User: The target is a DUF2505 domain-containing protein from Mycobacterium: MSRSFDVLTESPASVEQIHAAFGREDYWLARIAAGAAETTLDSLDADADGTVIVRTTQRLGRQILPGPVAKFVPGEVKIVQTETWRPDGQRQVRGRVSVSASGGLGSGHAETWLAPTNGSGSQLRAVLQV

The starting binder is an 84-residue minibinder: MKKKKLTKEQEKLLLEDILEDNKEIYEMVKKGEAKSVLEAFQKIFEKIKKRRKERYGQDPDMKEAILEFIFGTFIEQLIFIMKL

Co-folded model of the target and the binder:
């Protein structure tokens, strides 16, 4: 099955403020701490050209599923997420997110566009596909 | 099973349902009512299935519903970004 979501949201923070935060480890650790699942920051690579690549692993717990999925190998269900955020023109930042779930559960993808609003803030559009 | 294409209005409502379920799962773990996100999800899965069939004429399996949960968490992360 395939599903797609298109989301648009805004912030009073500027594109520059948000992009700068992506380069800081403490930002990603705060984002992780705000989530519900046990998550590790596997790597953070912030390049001088403004490209940020970040990888995280979420641990959802042990998989004991009934019916058609009961044949999961014992072990933890994990979600590996890789995000790339890079400058894409004047005051524009583009993101790509890939997620992969263990045990053949599937994968997904998102593209994002971070851009200034008419004021001093920003907007983020995301298109997600499973 | 039944794979019915949703209208754009229905897709927005489905996303709201997914985000509401994610919040319920989070609260269950935070309160100690489940030991893990997966346990919490498993506990409410039959409610999710029933609601999906009643509201949208769909019947997702566990695998599909986990993927939707994953995308709900990503949307929550995007909201976190915009709160900076």
């Amino acid at each position: 099955m395939s599903r797609s979501f298109d989301v648009l949201t805004e912030s009073p923070a500027s594109v520059e403020q948000i992009h700068a935060a992506f380069g800081r480890e403490d930002y990603w650790l705060a984002r992780i701490a705000a989530g519900a699942a046990e998550t590790t920051l596997d790597s953070l690579d912030a390049d001088a050209d403004g490209t940020v690549i970040v990888r995280t692993t979420q641990r959802l717990g042990r998989q004991i599923l009934p019916g058609p999925v009961a044949k999961f190998v014992p072990g933890e269900v994990k979600i590996v997420q890789t995000e790339t955020w890079r400058p894409d023109g004047q005051r524009q930042v583009r993101g790509r997110v890939s997620v992969s779930a263990s045990g053949g559960l599937g994968s997904g993808h998102a593209e994002t566009w971070l851009a200034p609003t008419n004021g001093s803030g920003s907007q983020l559009r995301a298109v997600l596909q499973v | 099973m039944k794979k019915k294409k949703l209208t754009k209005e229905q897709e927005k409502l489905l996303l709201e349902d997914i985000l509401e379920d994610n919040k319920e799962i989070y609260e269950m773990v935070k309160k100690g009512e489940a030991k893990s996100v997966l346990e919490a999800f498993q506990k409410i899965f039959e409610k999710i299935k029933k609601r999906r069939k009643e509201r949208y004429g769909q019947d997702p399996d566990m695998k599909e519903a986990i993927l939707e949960f994953i995308f709900g968490t990503f949307i929550e992360q995007l909201i976190f970004i915009m709160k900076l």

How does it sit?

Model: The binder's third helix lies across the target's strands, presenting I70, F71, F74, I75, L78, I81 and M82 to a largely hydrophobic surface, while its F80 and L84 meet target helices. Binder V37 and L38 form backbone hydrogen bonds with target L60, and binder E68 makes a salt bridge with target R3. All structures and outcomes here are computed, with no experimental check.

User: How does the F74I variant stack up against the starting design?

Model: Ahead on predicted binding, so it becomes the incumbent. Isoleucine keeps contact with target V97 and L128 and trades A110 for V99, while binder L78 reaches target T112. A smaller, branched side chain may fit these strands better than a ring.

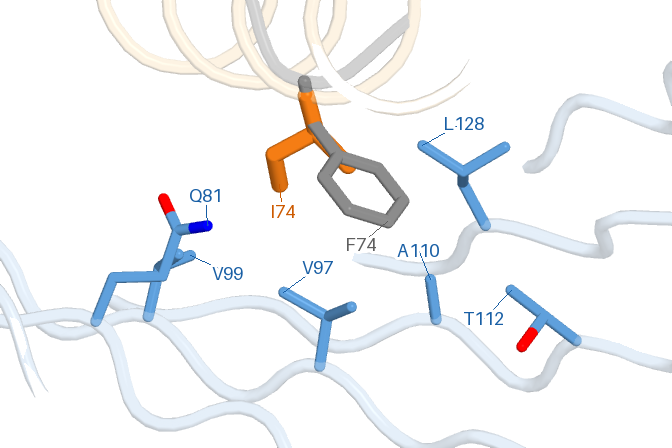
F74I near target V97, V99 and L128, with the old side chain gray, the new one orange and target residues blue. Dashes in these pictures mark polar contacts in a single prediction; some don't hold up in repeat predictions, and the text doesn't count them.

User: Characterise the effect of F71D, T73H and F80E on binding.

Model: Unfavourable: predicted binding suffers. Binder D71 gains a salt bridge to target R3, and H73 a hydrogen bond to target Q58. But position 71 loses target G108, Q129 and V130, and position 80 gives up Y27, A30 and A34. The polar gains probably cannot repay the lost packing.

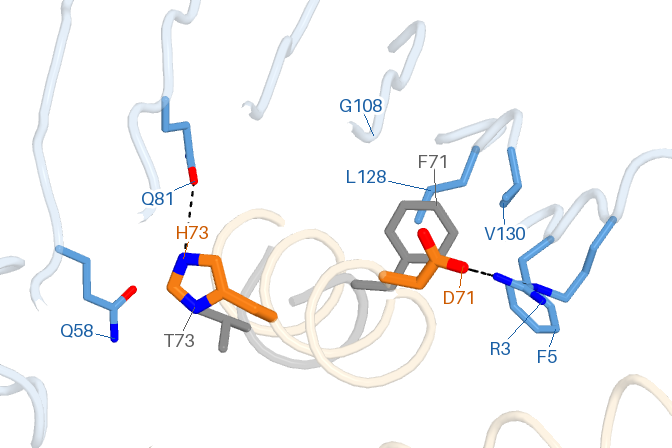
F71D and T73H with target R3, F5, Q58 and L128.

User: With S36N, is binding tightened or loosened?

Model: Seemingly neither, in the prediction. Asparagine rests on target L60 and G61, which serine only grazed, but that extra contact appears to count for little. The incumbent stays.

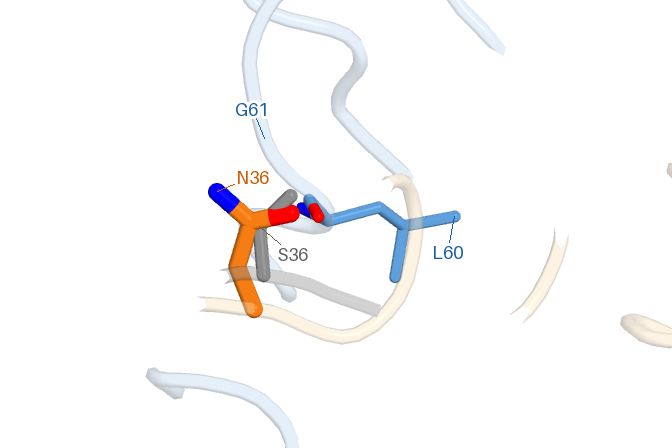
S36N beside target L60 and G61.

User: Would I66V with I74T strengthen the grip?

Model: No, predicted binding stays roughly where it was, and neither is kept. Valine still just brushes target L105. Threonine loses target V97 and V99 but hydrogen-bonds to Q81, perhaps compensating.

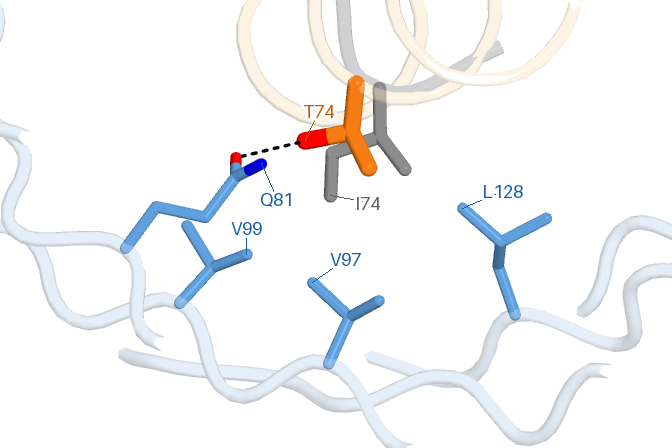
I74T among target Q81, V97, V99 and L128.

User: Where does Q77S with L84Q stand against the incumbent?

Model: Behind it, as modelled. Serine loses the hydrogen bond to target Q81 and most contact with R31. At the binder's tip, glutamine keeps target Y27 but loses the nonpolar I18 and A21. Either swap could be responsible.

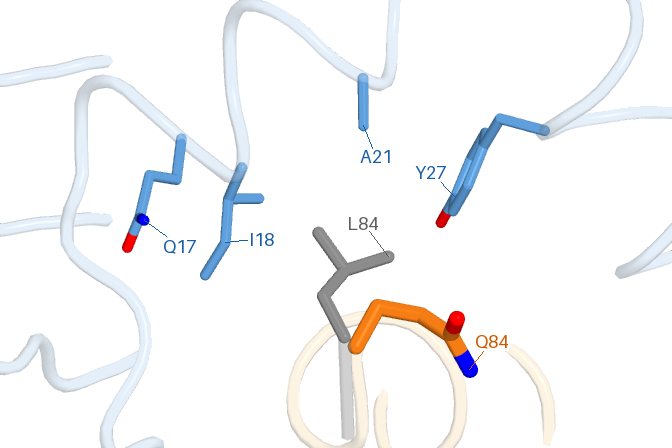
L84Q near target I18, A21 and Y27.

User: What is the effect of K3R, Q42Y and F80W?

Model: Favourable: predicted binding improves, and all three enter the incumbent. Binder position 3 has no stable contact before or after. Tyrosine meets target Q63, where glutamine only grazed I64. Tryptophan covers target Y27, A30 and R31, dropping A34, and binder I81 gains a backbone hydrogen bond to Y27. A broader ring may suit this helix, but no swap can be credited alone.

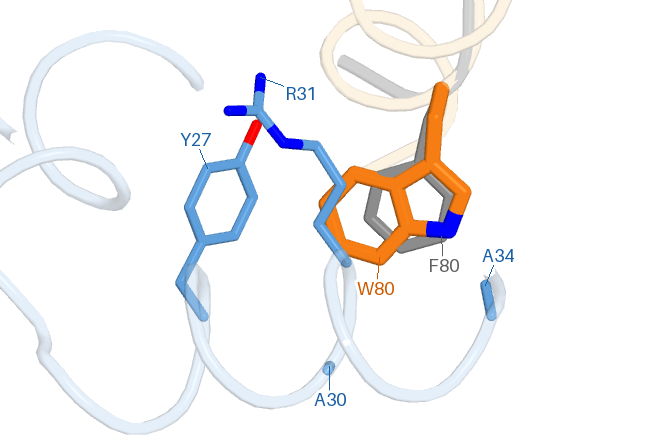
F80W against target Y27, A30, R31 and A34.

User: Does K4R tighten or loosen binding?

Model: Neither, by the look of the prediction. The charge is conserved, and neither side chain holds a contact from this binder loop. It is not kept.

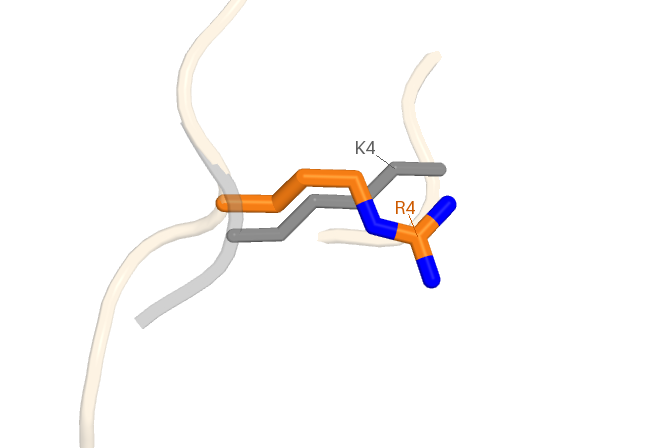
K4R, with no target residue near enough to draw.

User: Would V29A, V37E and L84R strengthen the hold?

Model: No, they are predicted to weaken it. Alanine loses a faint touch on target A36. Glutamate hydrogen-bonds to target G61 but leaves A36 and A37, and the backbone bond between binder L38 and target L60 disappears. Arginine abandons target A13, Q17, I18 and Y27. Charges probably suit these largely nonpolar spots poorly.

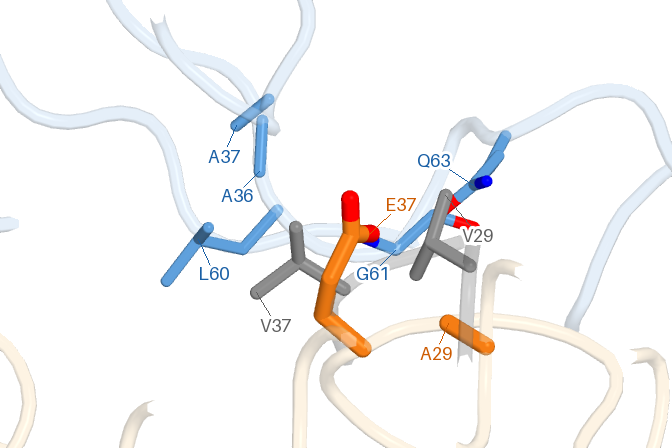
V37E and V29A near target A36, A37, L60 and G61.

User: How does Q77R compare with the incumbent?

Model: It falls behind in predicted binding. Arginine still hydrogen-bonds to target Q81 and adds T56, but leaves R31, while binder W80 loses target Y27 and A30. A longer, positive side chain beside target R31 may unsettle the neighbouring packing.

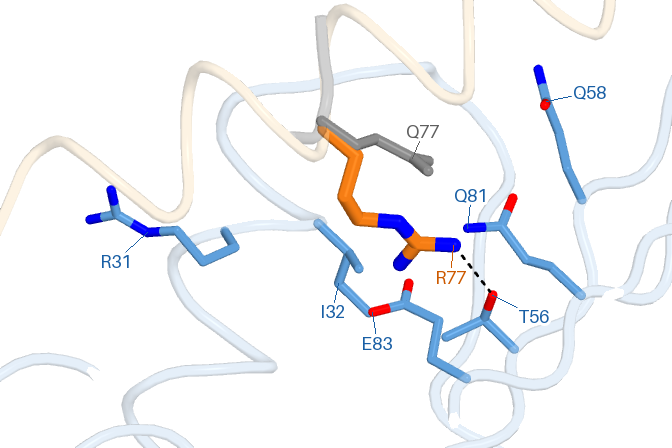
Q77R among target R31, T56 and Q81.

User: Characterise K2M, L6D and L78V together.

Model: Unfavourable for computed binding. Binder position 2 makes no lasting contact either way, and position 6 loses a glancing one with target R3. Valine keeps target L124 but no longer reaches W85 or T112, making an underfilled pocket the likeliest cause.

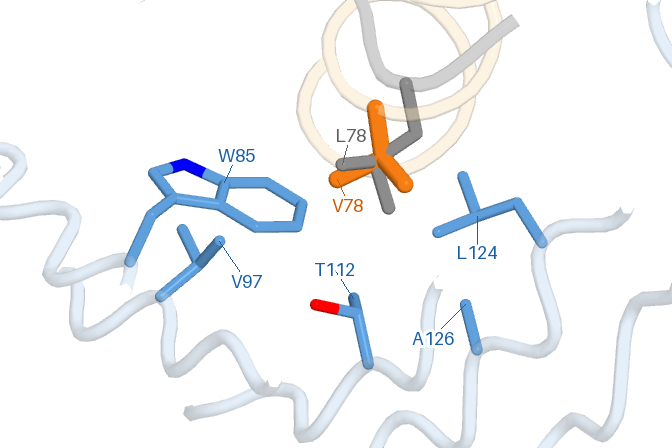
L78V near target W85, T112 and L124.

User: With E68Y, is binding tighter or looser?

Model: Much looser, the prediction suggests. The salt bridge to target R3 vanishes, and tyrosine finds no stable partner. The binder shifts, its L14 leaving target R3 and its L15 and I18 leaving F5. The charge pair appears to help anchor this end.

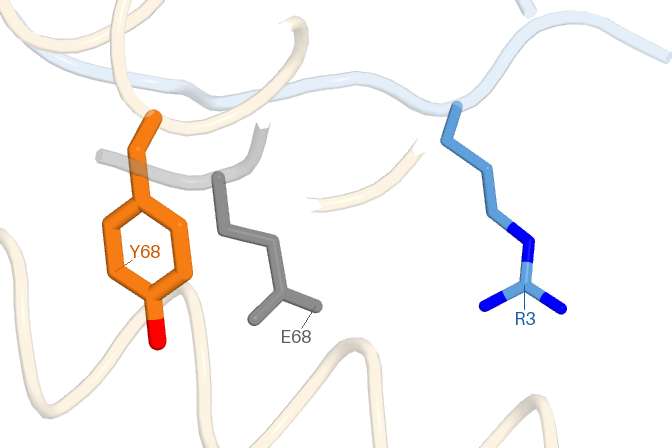
E68Y beside target R3.

User: Would Q77R with I81M strengthen the grip?

Model: No, the modelled grip weakens. Arginine trades target R31 and Q81 for T56 and a salt bridge with E83. Methionine keeps target F22 and W85 and gains W28, but loses L124 and packing against Y27. Q77R already hurts alone, so methionine's effect is unclear.

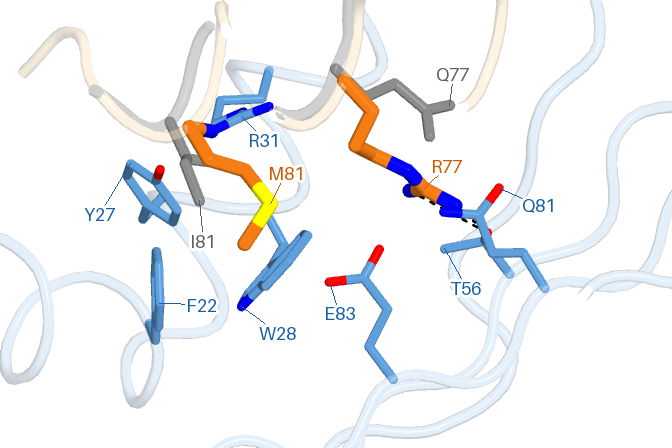
I81M and Q77R with target F22, W28, T56 and E83.

User: How does I66F stack up?

Model: Roughly level in predicted binding, so it is not adopted. The ring spans target L60 and L105, where isoleucine only skimmed L105. Binder L38 and Y42 lose target R62 and Q63 respectively, possibly cancelling the gain.

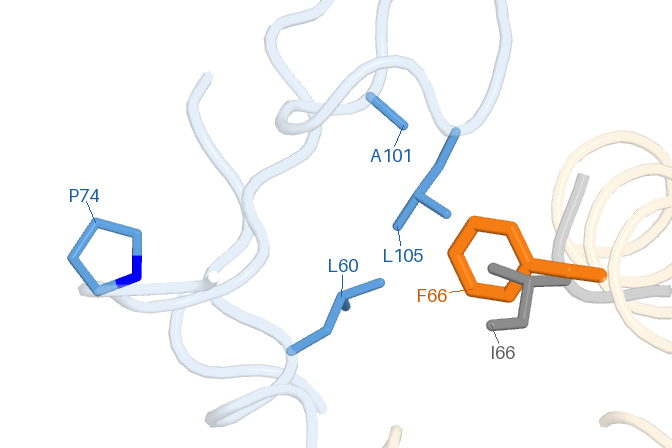
I66F near target L60 and L105.

User: What effect does I66F have together with F71A?

Model: A favourable one: computed binding improves, and both join the incumbent. Binder F66 again spans target L60 and L105. Alanine drops target G108, L128 and Q129, keeps V130 and touches F5, which binder I75 now also meets. Since I66F alone is neutral, F71A makes the difference, at least alongside F66. Removing the ring may let the helix settle closer.

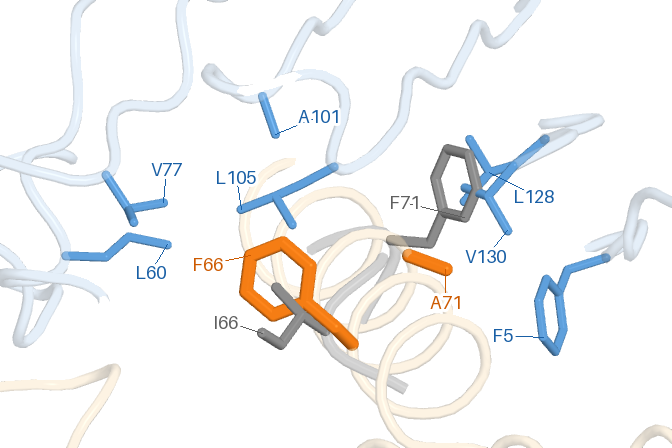
F71A and I66F with target F5, L60, L105 and V130.

User: Do E68Y and Q77R together tighten or loosen binding?

Model: They loosen it, going by the prediction. Tyrosine touches target R3 but cannot form the salt bridge. Arginine again exchanges target R31 and Q81 for T56 and E83. Both swaps also hurt singly in the previous incumbent.

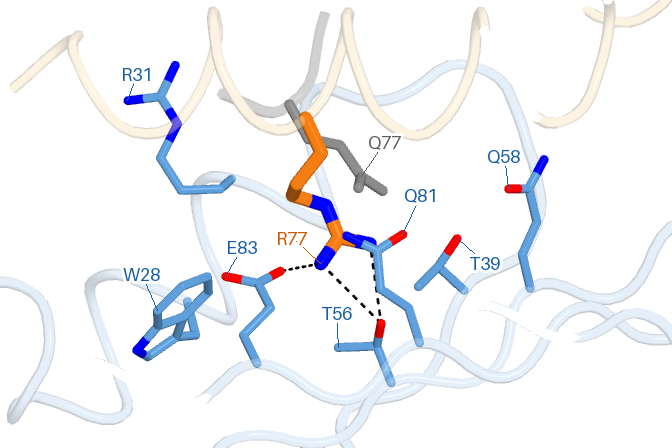
Q77R among target R31, T56, Q81 and E83.

User: Would R3D, I18W and S36F strengthen binding?

Model: No, predicted binding weakens greatly. In the incumbent, binder R3 touches target M1 and R3 and hydrogen-bonds to S2. Aspartate loses all of this, despite removing a like-charge pairing. Tryptophan still meets target F5, but binder A71 no longer does. Phenylalanine touches target G61 and forfeits serine's hydrogen bond to L60. The blame cannot be apportioned.

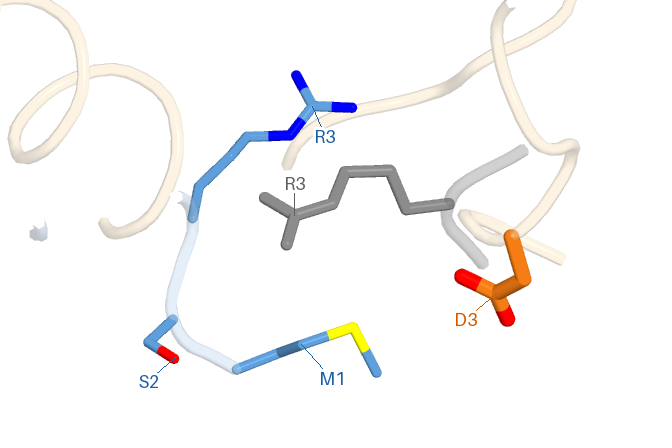
R3D near target M1, S2 and R3.

User: Which design is best overall, and what does this target want?

Model: The best carries K3R, Q42Y, I66F, F71A, F74I and F80W, and is predicted to bind far better than the start, with a confidently modelled interface: MKRKKLTKEQEKLLLEDILEDNKEIYEMVKKGEAKSVLEAFYKIFEKIKKRRKERYGQDPDMKEAFLEFIAGTIIEQLIWIMKL

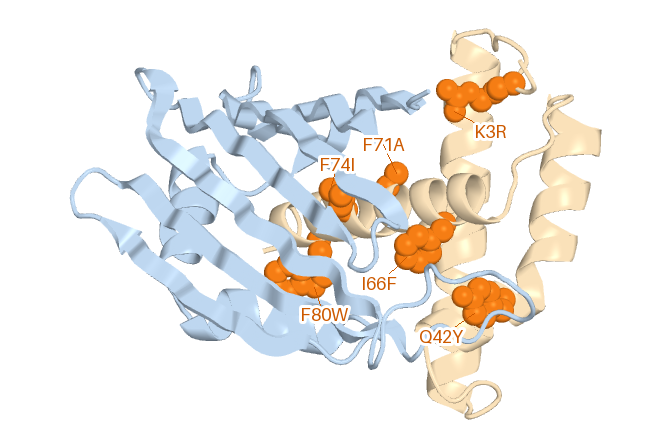
The final complex, with the target pale blue, the binder pale orange and changed side chains as orange spheres.

The predictions favor a mostly hydrophobic third helix with carefully sized side chains. On the binder, that means alanine at 71 alongside F66, a compact branched residue at 74, leucine at 78 reaching target W85, and I75, I81 and M82 lining the strands. An aromatic at 80 and leucine at 84 cover the region around target Y27.

They also favor keeping binder E68 paired with target R3, binder Q77 beside target R31 and Q81, and the backbone bonds from binder V37 and L38 to target L60. Avoid tyrosine at 68 and arginine at 77. Charges at binder 37, 71, 80 and 84, and shortening 78, look risky too, though these appear only in combined swaps. A new hydrogen bond or salt bridge is no assurance of better predicted binding when it displaces existing packing.